Variants of an antibody Fv against a bacterial acyltransferase

The target is 1-acyl-sn-glycerol-3-phosphate acyltransferase from candidate-phyla bacteria: MLYAILKVPAVAFMRLWLGLRVTGLEHVPATGPALIVSNHQSILDPPLIGGATPRQIFFLAKAELFRIPLFGRLIRALHARPVRREGSDPSALKTAARLLEEGKALLVFPEGTRSIDGRLGEAKPGIGMLAVVSGAPVIPAYISGTLESLPKGAIRPRRSQVSVRFGPALHFKALTGERRKERYRDAANEMMRAITQLKEQNDRQHR

The starting Fv, with heavy and light chains each numbered sequentially: VH: QVQLQESGPGLVKPSETLSLTCTVSGFSVNNHYWHWVRQAPGKGLEWLGVIFFGGSTNYNTPFTSRLTISVDTSKNQFSLKLSSVTAADTAVYYCARLGISLPDHWGQGTLVTVSS VL: EIVLTQSPDFQSVTPKEKVTITCRASQSDDFSLHWYQQKPDQSPKLLIKHASTLESGIPSRFSGSGSGTDFTLTINSLEAEDAATYYCQQFLMSYTTFGQGTKLEIK

Co-folded model of the target and the binder:
């Protein structure tokens, strides 16, 4: 309910002020589980992905944020779900798997952190495991322009051309045999390659 | 409350097709993955296959040539067909919603006997 | 491929004793390994997910441990209703396999 109500004005702002452009939306499944994997440059990235697609998008956030009165209720209504701050956090993987098992679209950032300089980092190992174990289609996405819209130290947001580019779905079925750990790593690497291809497409169009 | 119930003939002749249906209550068949598992008398559990969102399937290797799993959204059901059966296919057949993190739901099981 | 080998295949045990069942996997991790109980003429019942997480409603005498390739189900004080066959499972939503089972009987 609240998600849908807040989305309309947010999308209007993104399109009018931030110049939001979306390509590749046909790759995002209308129903069923979807694991959307994206670079991460800004706190604007989750709302941009949510505004770029008609689907309601879930994402994971630190459990501490959910203890803040009213704010914790707000972000839960906006489809944030709590995870603990640990390395390979079993509760984060359980939460993500449950959302995908329920047929939700889940946004994850394979790098785990926002990029300081806009460059793509290395994928976290758990994302490959999540993709293989869940069997959900993986939709790569590339976000650009969000560093420019709210640069560090700025008092006023700058108008910029933000874009979200979705790519073709990746499918990672579990294989039988003793290659499971290797498969998780290969899946994570394939996701990052797909995001990199989207970055290259975006860079060619924005010279 | 999610409930699964198997239905179908309890006796099938050799060389014919075993056909079972699982009726799902309390949950939409389109919102999860659905499994078939069987158990021959006195033997262990044997996974047969799964149907995914959108209707794609994955079958256990020995059954890939004989097994078809399908879904009927209008009746909220999913089905199993196993062709060219022999006495070795005599078993209790279970339908199940199996989850990584979600609770399991199993049907009560139905015995199918393959005999002349 | 993935083979789950349980030990023992069968065990006759005295009530109130501690029982240990093992499951050896060729390749596994804690997240995908689960334990089931099946009583005669009943559907399998999930006991433990992720190698060690006890399911809701399961008595605390059941516990699971292990990682990597070796996993253990423990019943700390066996009760008469625990006579059943126990299975380990490696579960992915797109594929699963079960161990051969371990039958427990009461002496």

All structures and binding outcomes here are computed predictions, not measurements.

1. Heavy Leu102, in CDR-H3, rests against target Arg98 and Glu101, and its backbone hydrogen-bonds to that glutamate. Light Ser32, in CDR-L1, hydrogen-bonds to target Arg180, while light Ser94, in CDR-L3, only grazes the target. Where does heavy L102V + light S32R + light S94G land relative to the starting design, our template? Far below it, with no reliable binding pose predicted. An arginine beside target Arg180 may be repelled, but the mutations cannot be judged separately.

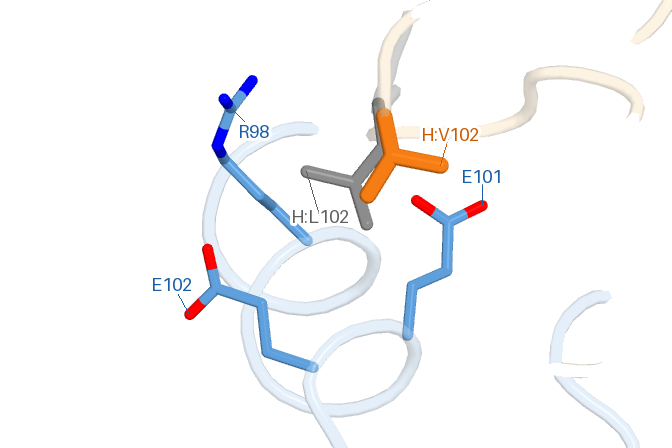
Heavy L102V is overlaid on the template's pose near target Arg98, Glu101 and Glu102, with the old side chain gray, the new one orange and target residues blue. In every panel, a dashed line is a polar contact in that particular model; the discussion ignores those that don't recur across predictions.

2. Light Met93, in CDR-L3, lies against target Glu101 and Ser134 and shares a backbone hydrogen bond with target Val133. Would light M93K help or hurt the predicted interaction? It hurts badly, and the template stays. No dependable pose emerges, perhaps because a snug site that suits neutral methionine makes a charge costly to bury.

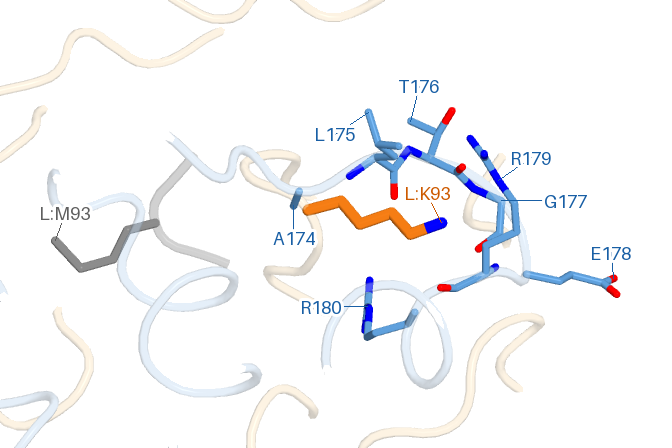
Light M93K is overlaid on the template's pose, with target Ala174 through Arg180 drawn.

3. Heavy Gly99, in CDR-H3, brushes target Glu101, which heavy Leu102 also contacts, and light Ser94 skims target Val132, Lys173 and Ala174. Does heavy G99H + heavy L102Y + light S94D affect binding? It seems to: predicted binding weakens sharply, and the mutations are dropped. The pose is uncertain. The new rings might crowd CDR-H3, though the aspartate could also be responsible.

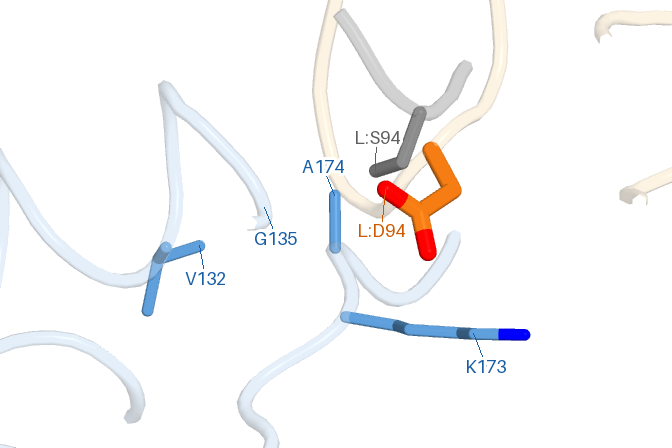
Light S94D is overlaid on the template's pose near target Val132, Gly135, Lys173 and Ala174.

4. In CDR-H2, heavy Phe53 covers target Gly32, Pro33 and Gly103, and heavy Thr57 just reaches target Lys173. In CDR-H3, the heavy Ser101 backbone hydrogen-bonds to target Arg98 and Glu101. Where is heavy F53I + T57I + S101Y predicted to land? Far below the template, which stays. There is no trustworthy pose to inspect, but tyrosine may be too large for serine's place against the target helix, among other possible causes.

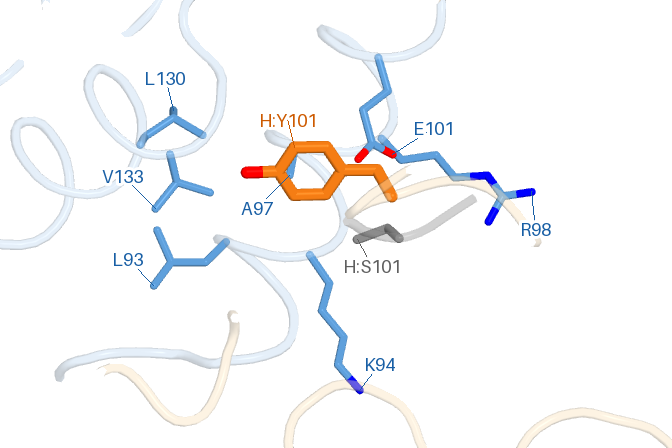
Heavy S101Y is overlaid on the template's pose near target Lys94, Ala97, Arg98 and Glu101.

5. Would heavy F53V alone, removing the ring that lies over target Gly32, Pro33 and Gly103, help or hurt? It is predicted to hurt and is not kept. The variant has no convincing pose. A short side chain that branches next to the backbone may fit this spot poorly.

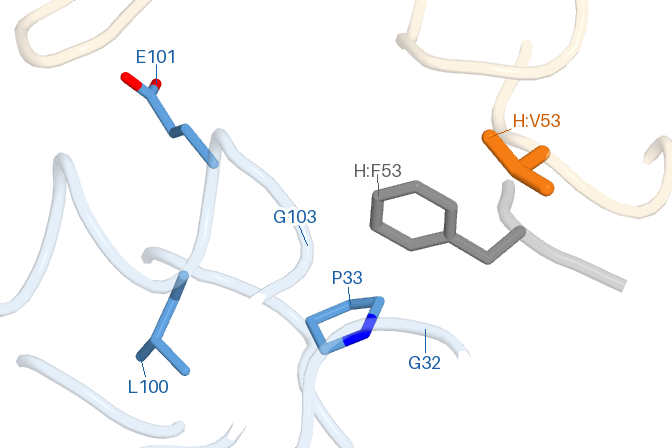
Heavy F53V is shown with target Gly32, Pro33, Leu100, Glu101 and Gly103.

6. Light Phe91, in CDR-L3, has no lasting contact with the target. Does light F91H affect binding? It seems to: predicted binding improves, and this variant becomes the template. The histidine makes no lasting contact either. Elsewhere, heavy Thr61 gains a hydrogen bond to target Thr176, heavy Phe53 leaves target Gly32 and Gly103, and light Gln90 leaves target Arg180. These shifts do not clearly explain the gain.

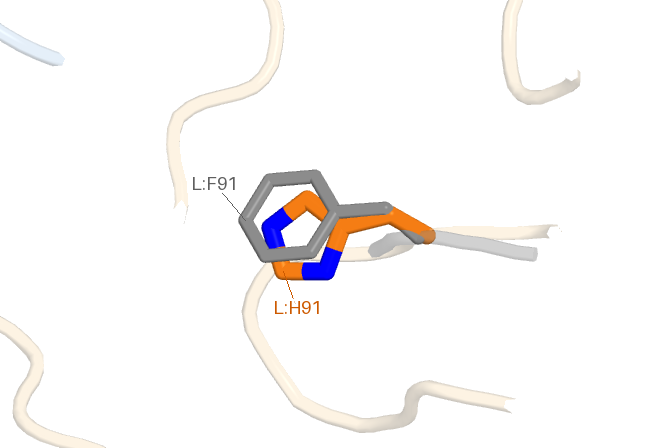
Light F91H is shown with no target residue near enough to draw.

7. Light Ser94 now only brushes target Ala174. Where does light S94T land relative to the template? Above it in the prediction, so it is carried forward. The threonine hydrogen-bonds to the backbone of target Val133 through both its own backbone and its hydroxyl. Light Gln27 and Ser28 gain hydrogen bonds to target Arg180, and heavy His32 settles against target Glu102. The added methyl group may hold the hydroxyl in a useful orientation.

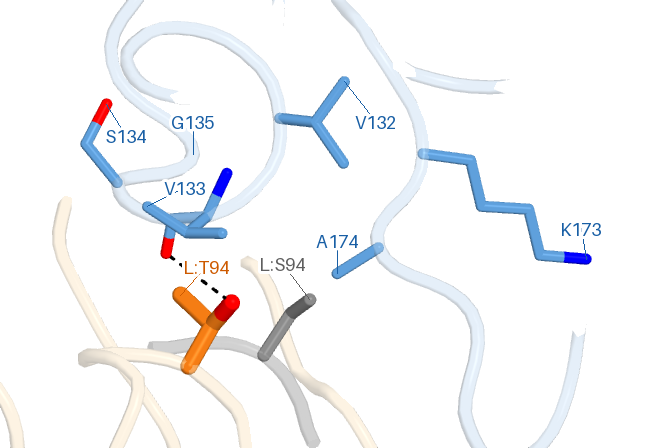
Light S94T is shown with target Val132 through Gly135, Lys173 and Ala174.

8. Heavy Asn58, in CDR-H2, leans on target Ala174. In CDR-H3, heavy Leu98 grazes target Glu101, to which the heavy Ile100 backbone hydrogen-bonds. Would heavy N58D + L98G + I100F help or hurt? It hurts predicted binding greatly, so the template stands. No clear pose results. Glycine may loosen the loop, but the new charge or ring could matter as much.

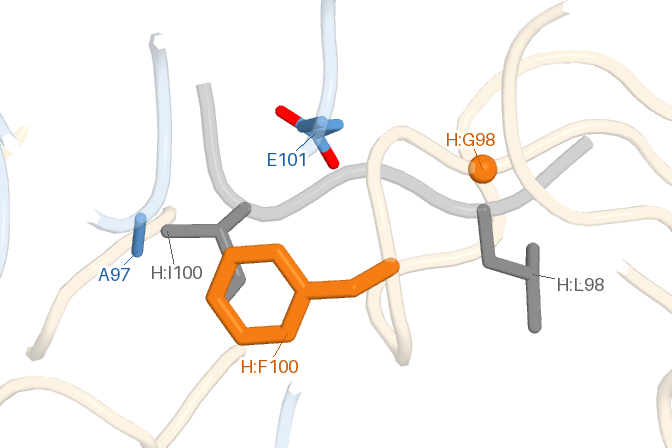
Heavy L98G + I100F is overlaid on the template's pose near target Ala97 and Glu101.

9. The backbone of light Ser28, in CDR-L1, hydrogen-bonds to target Arg180. Does light S28M affect predicted binding? It doesn't appear to, and the template stays. The methionine finds no stable contact, and light Gln27 also loses its bond to that arginine, suggesting that these bonds contribute little.

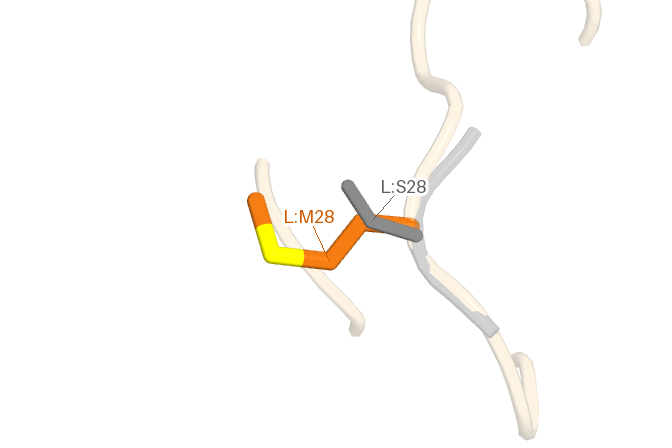
Light S28M is shown with no target residue within drawing distance.

10. Heavy Ile100 holds target Glu101 through a backbone hydrogen bond. Where does heavy I100L land? On par with the template in the prediction, so isoleucine stays. Leucine keeps the bond, plausibly because a backbone contact can survive a swap between similar side chains. Light Gln27 trades its bond to target Arg180 for one to the backbone of target Gly177.

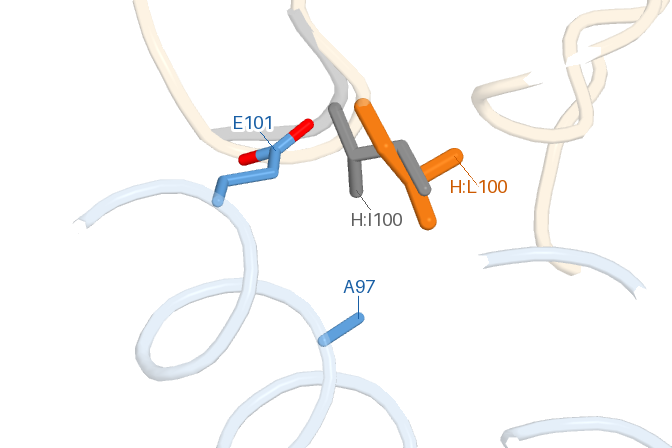
Heavy I100L is shown with target Ala97 and Glu101.

11. Light Thr94 grips the backbone of target Val133 through its own backbone and hydroxyl. Would light T94I help or hurt? It hurts the predicted interaction, so threonine stays. Isoleucine rests against target Gly135 and Ala174 without those bonds. Heavy His32, heavy Asn58 and light Glu1 also lose contacts with target Glu102, Ala174 and Gly177, respectively. Since serine also ranks below threonine, the site seems to favor a hydroxyl and a branched shape together.

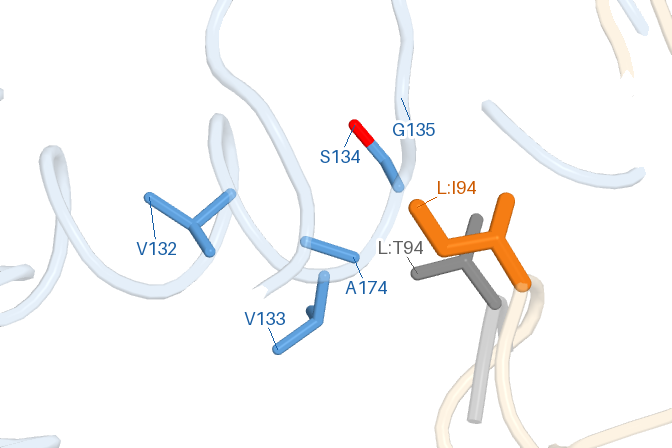
Light T94I is shown with target Val132 through Gly135 and Ala174.

12. Light His50, in CDR-L2, makes glancing contact with target Lys94. Does light H50N change predicted binding? Apparently not, and histidine is retained. The asparagine has no consistent target partner. Heavy Ser101 gains a hydrogen bond to target Glu101, while heavy His32 releases target Glu101 and Glu102 and light Gln27 loses its bond to target Arg180. These changes may roughly cancel.

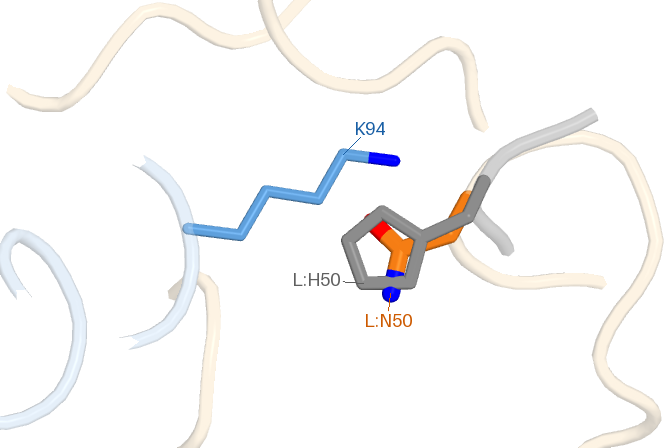
Light H50N is shown with target Lys94.

13. Light Asp30, in CDR-L1, only just reaches target Pro90. Where is light D30E predicted to land? Level with the template, which stays. The longer acid makes no persistent contact, and light Ser28 loses its backbone bond to target Arg180. Keeping the same charge at the interface's edge probably changes little.

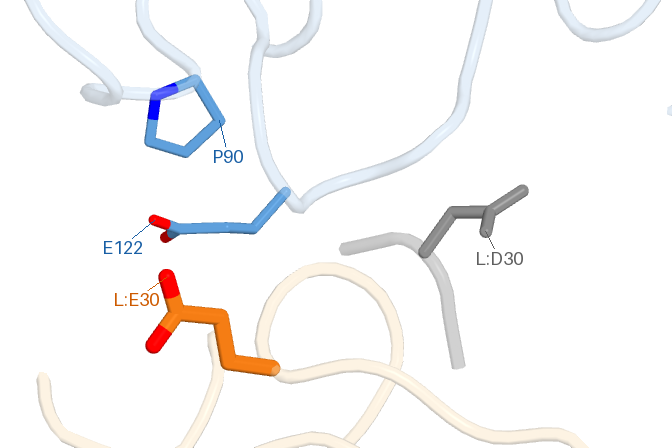
Light D30E is shown near target Pro90 and Glu122, with the template overlaid on the variant's pose.

14. Heavy His32, in CDR-H1, hydrogen-bonds to the backbone of target Glu101 and touches target Glu102. Heavy Phe53 now covers target Pro33 and Gly135 through Pro137. Heavy Leu102 lies against target Glu101 and Glu102, with a backbone bond to the former. Would heavy H32K + F53G + L102N help or hurt? It is predicted to help, and becomes the template. The lysine stays against target Glu102, where its charge may be welcome, and the glycine merely brushes target Pro33. The asparagine keeps the backbone bond and adds side-chain hydrogen bonds to target Glu101 and the backbone of target Arg98. Nearby, heavy Tyr33 meets target Pro33, heavy Ile100 closes on target Glu101, and heavy Ser101 bonds to the backbone of target Lys94. Polar side chains plausibly suit this charged helix, and glycine may allow a fit that valine does not, but no mutation can take sole credit.

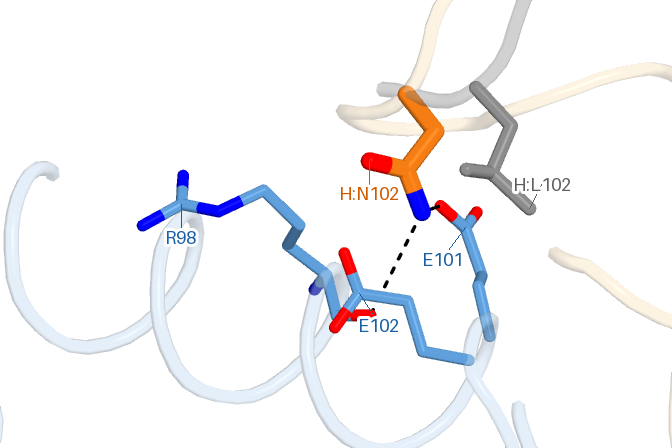
Heavy L102N is shown with target Arg98, Glu101 and Glu102.

15. Heavy Ile100 now both rests on target Glu101 and binds it through the backbone. Does heavy I100H affect predicted binding? It doesn't seem to, so the template stays. Histidine keeps the backbone bond and touches target Ala97, perhaps offsetting the loss of heavy Ser101's contacts with target Lys94 and heavy Asn102's bond to target Arg98.

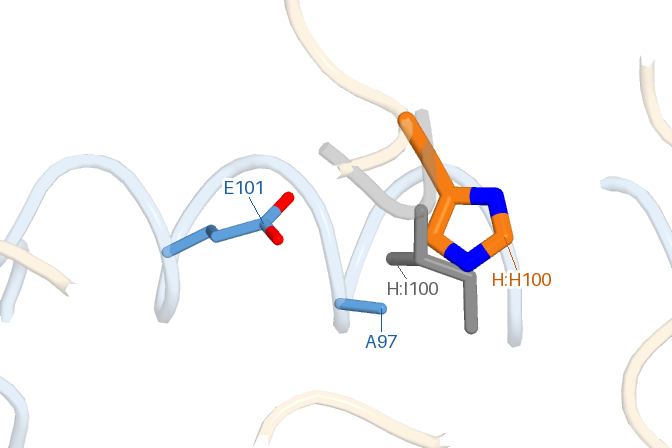
Heavy I100H is shown near target Ala97 and Glu101, with the template overlaid on the variant's pose.

The best design carries heavy H32K + F53G + L102N and light F91H + S94T, and its predicted binding ranks far above the start's: VH: QVQLQESGPGLVKPSETLSLTCTVSGFSVNNKYWHWVRQAPGKGLEWLGVIFGGGSTNYNTPFTSRLTISVDTSKNQFSLKLSSVTAADTAVYYCARLGISNPDHWGQGTLVTVSS VL: EIVLTQSPDFQSVTPKEKVTITCRASQSDDFSLHWYQQKPDQSPKLLIKHASTLESGIPSRFSGSGSGTDFTLTINSLEAEDAATYYCQQHLMTYTTFGQGTKLEIK

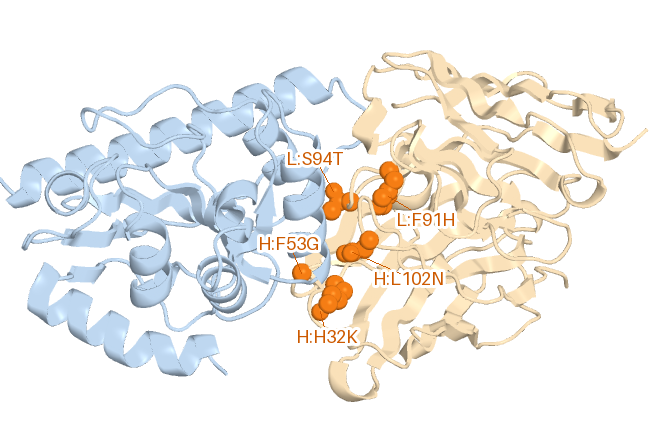
The final complex shows the target in pale blue and the binder in pale orange, with side chains that differ from the start as orange spheres.

The predictions favor a CDR-H3 that hydrogen-bonds along the target helix bearing Lys94, Arg98 and Glu101. Heavy position 100 bonds through its backbone and accepts isoleucine, leucine or histidine, while heavy Ser101 and Asn102 supply small polar side chains. The gain with heavy Asn102 is seen only together with heavy Lys32 and Gly53.

On the light chain, they favor hydrophobic Phe31, Leu92 and Met93 around target Leu93, Met129 and Val133, with light Thr94 bonding to the target backbone. Light His91 is preferred to phenylalanine for reasons the contacts leave open, and light positions 28 and 30 tolerate the replacements tried. The predictions argue against lysine at light 93, isoleucine at light 94 and valine at heavy 53. Tyrosine or phenylalanine at heavy 100 to 102 also deserves caution, though that evidence comes only from combined mutations.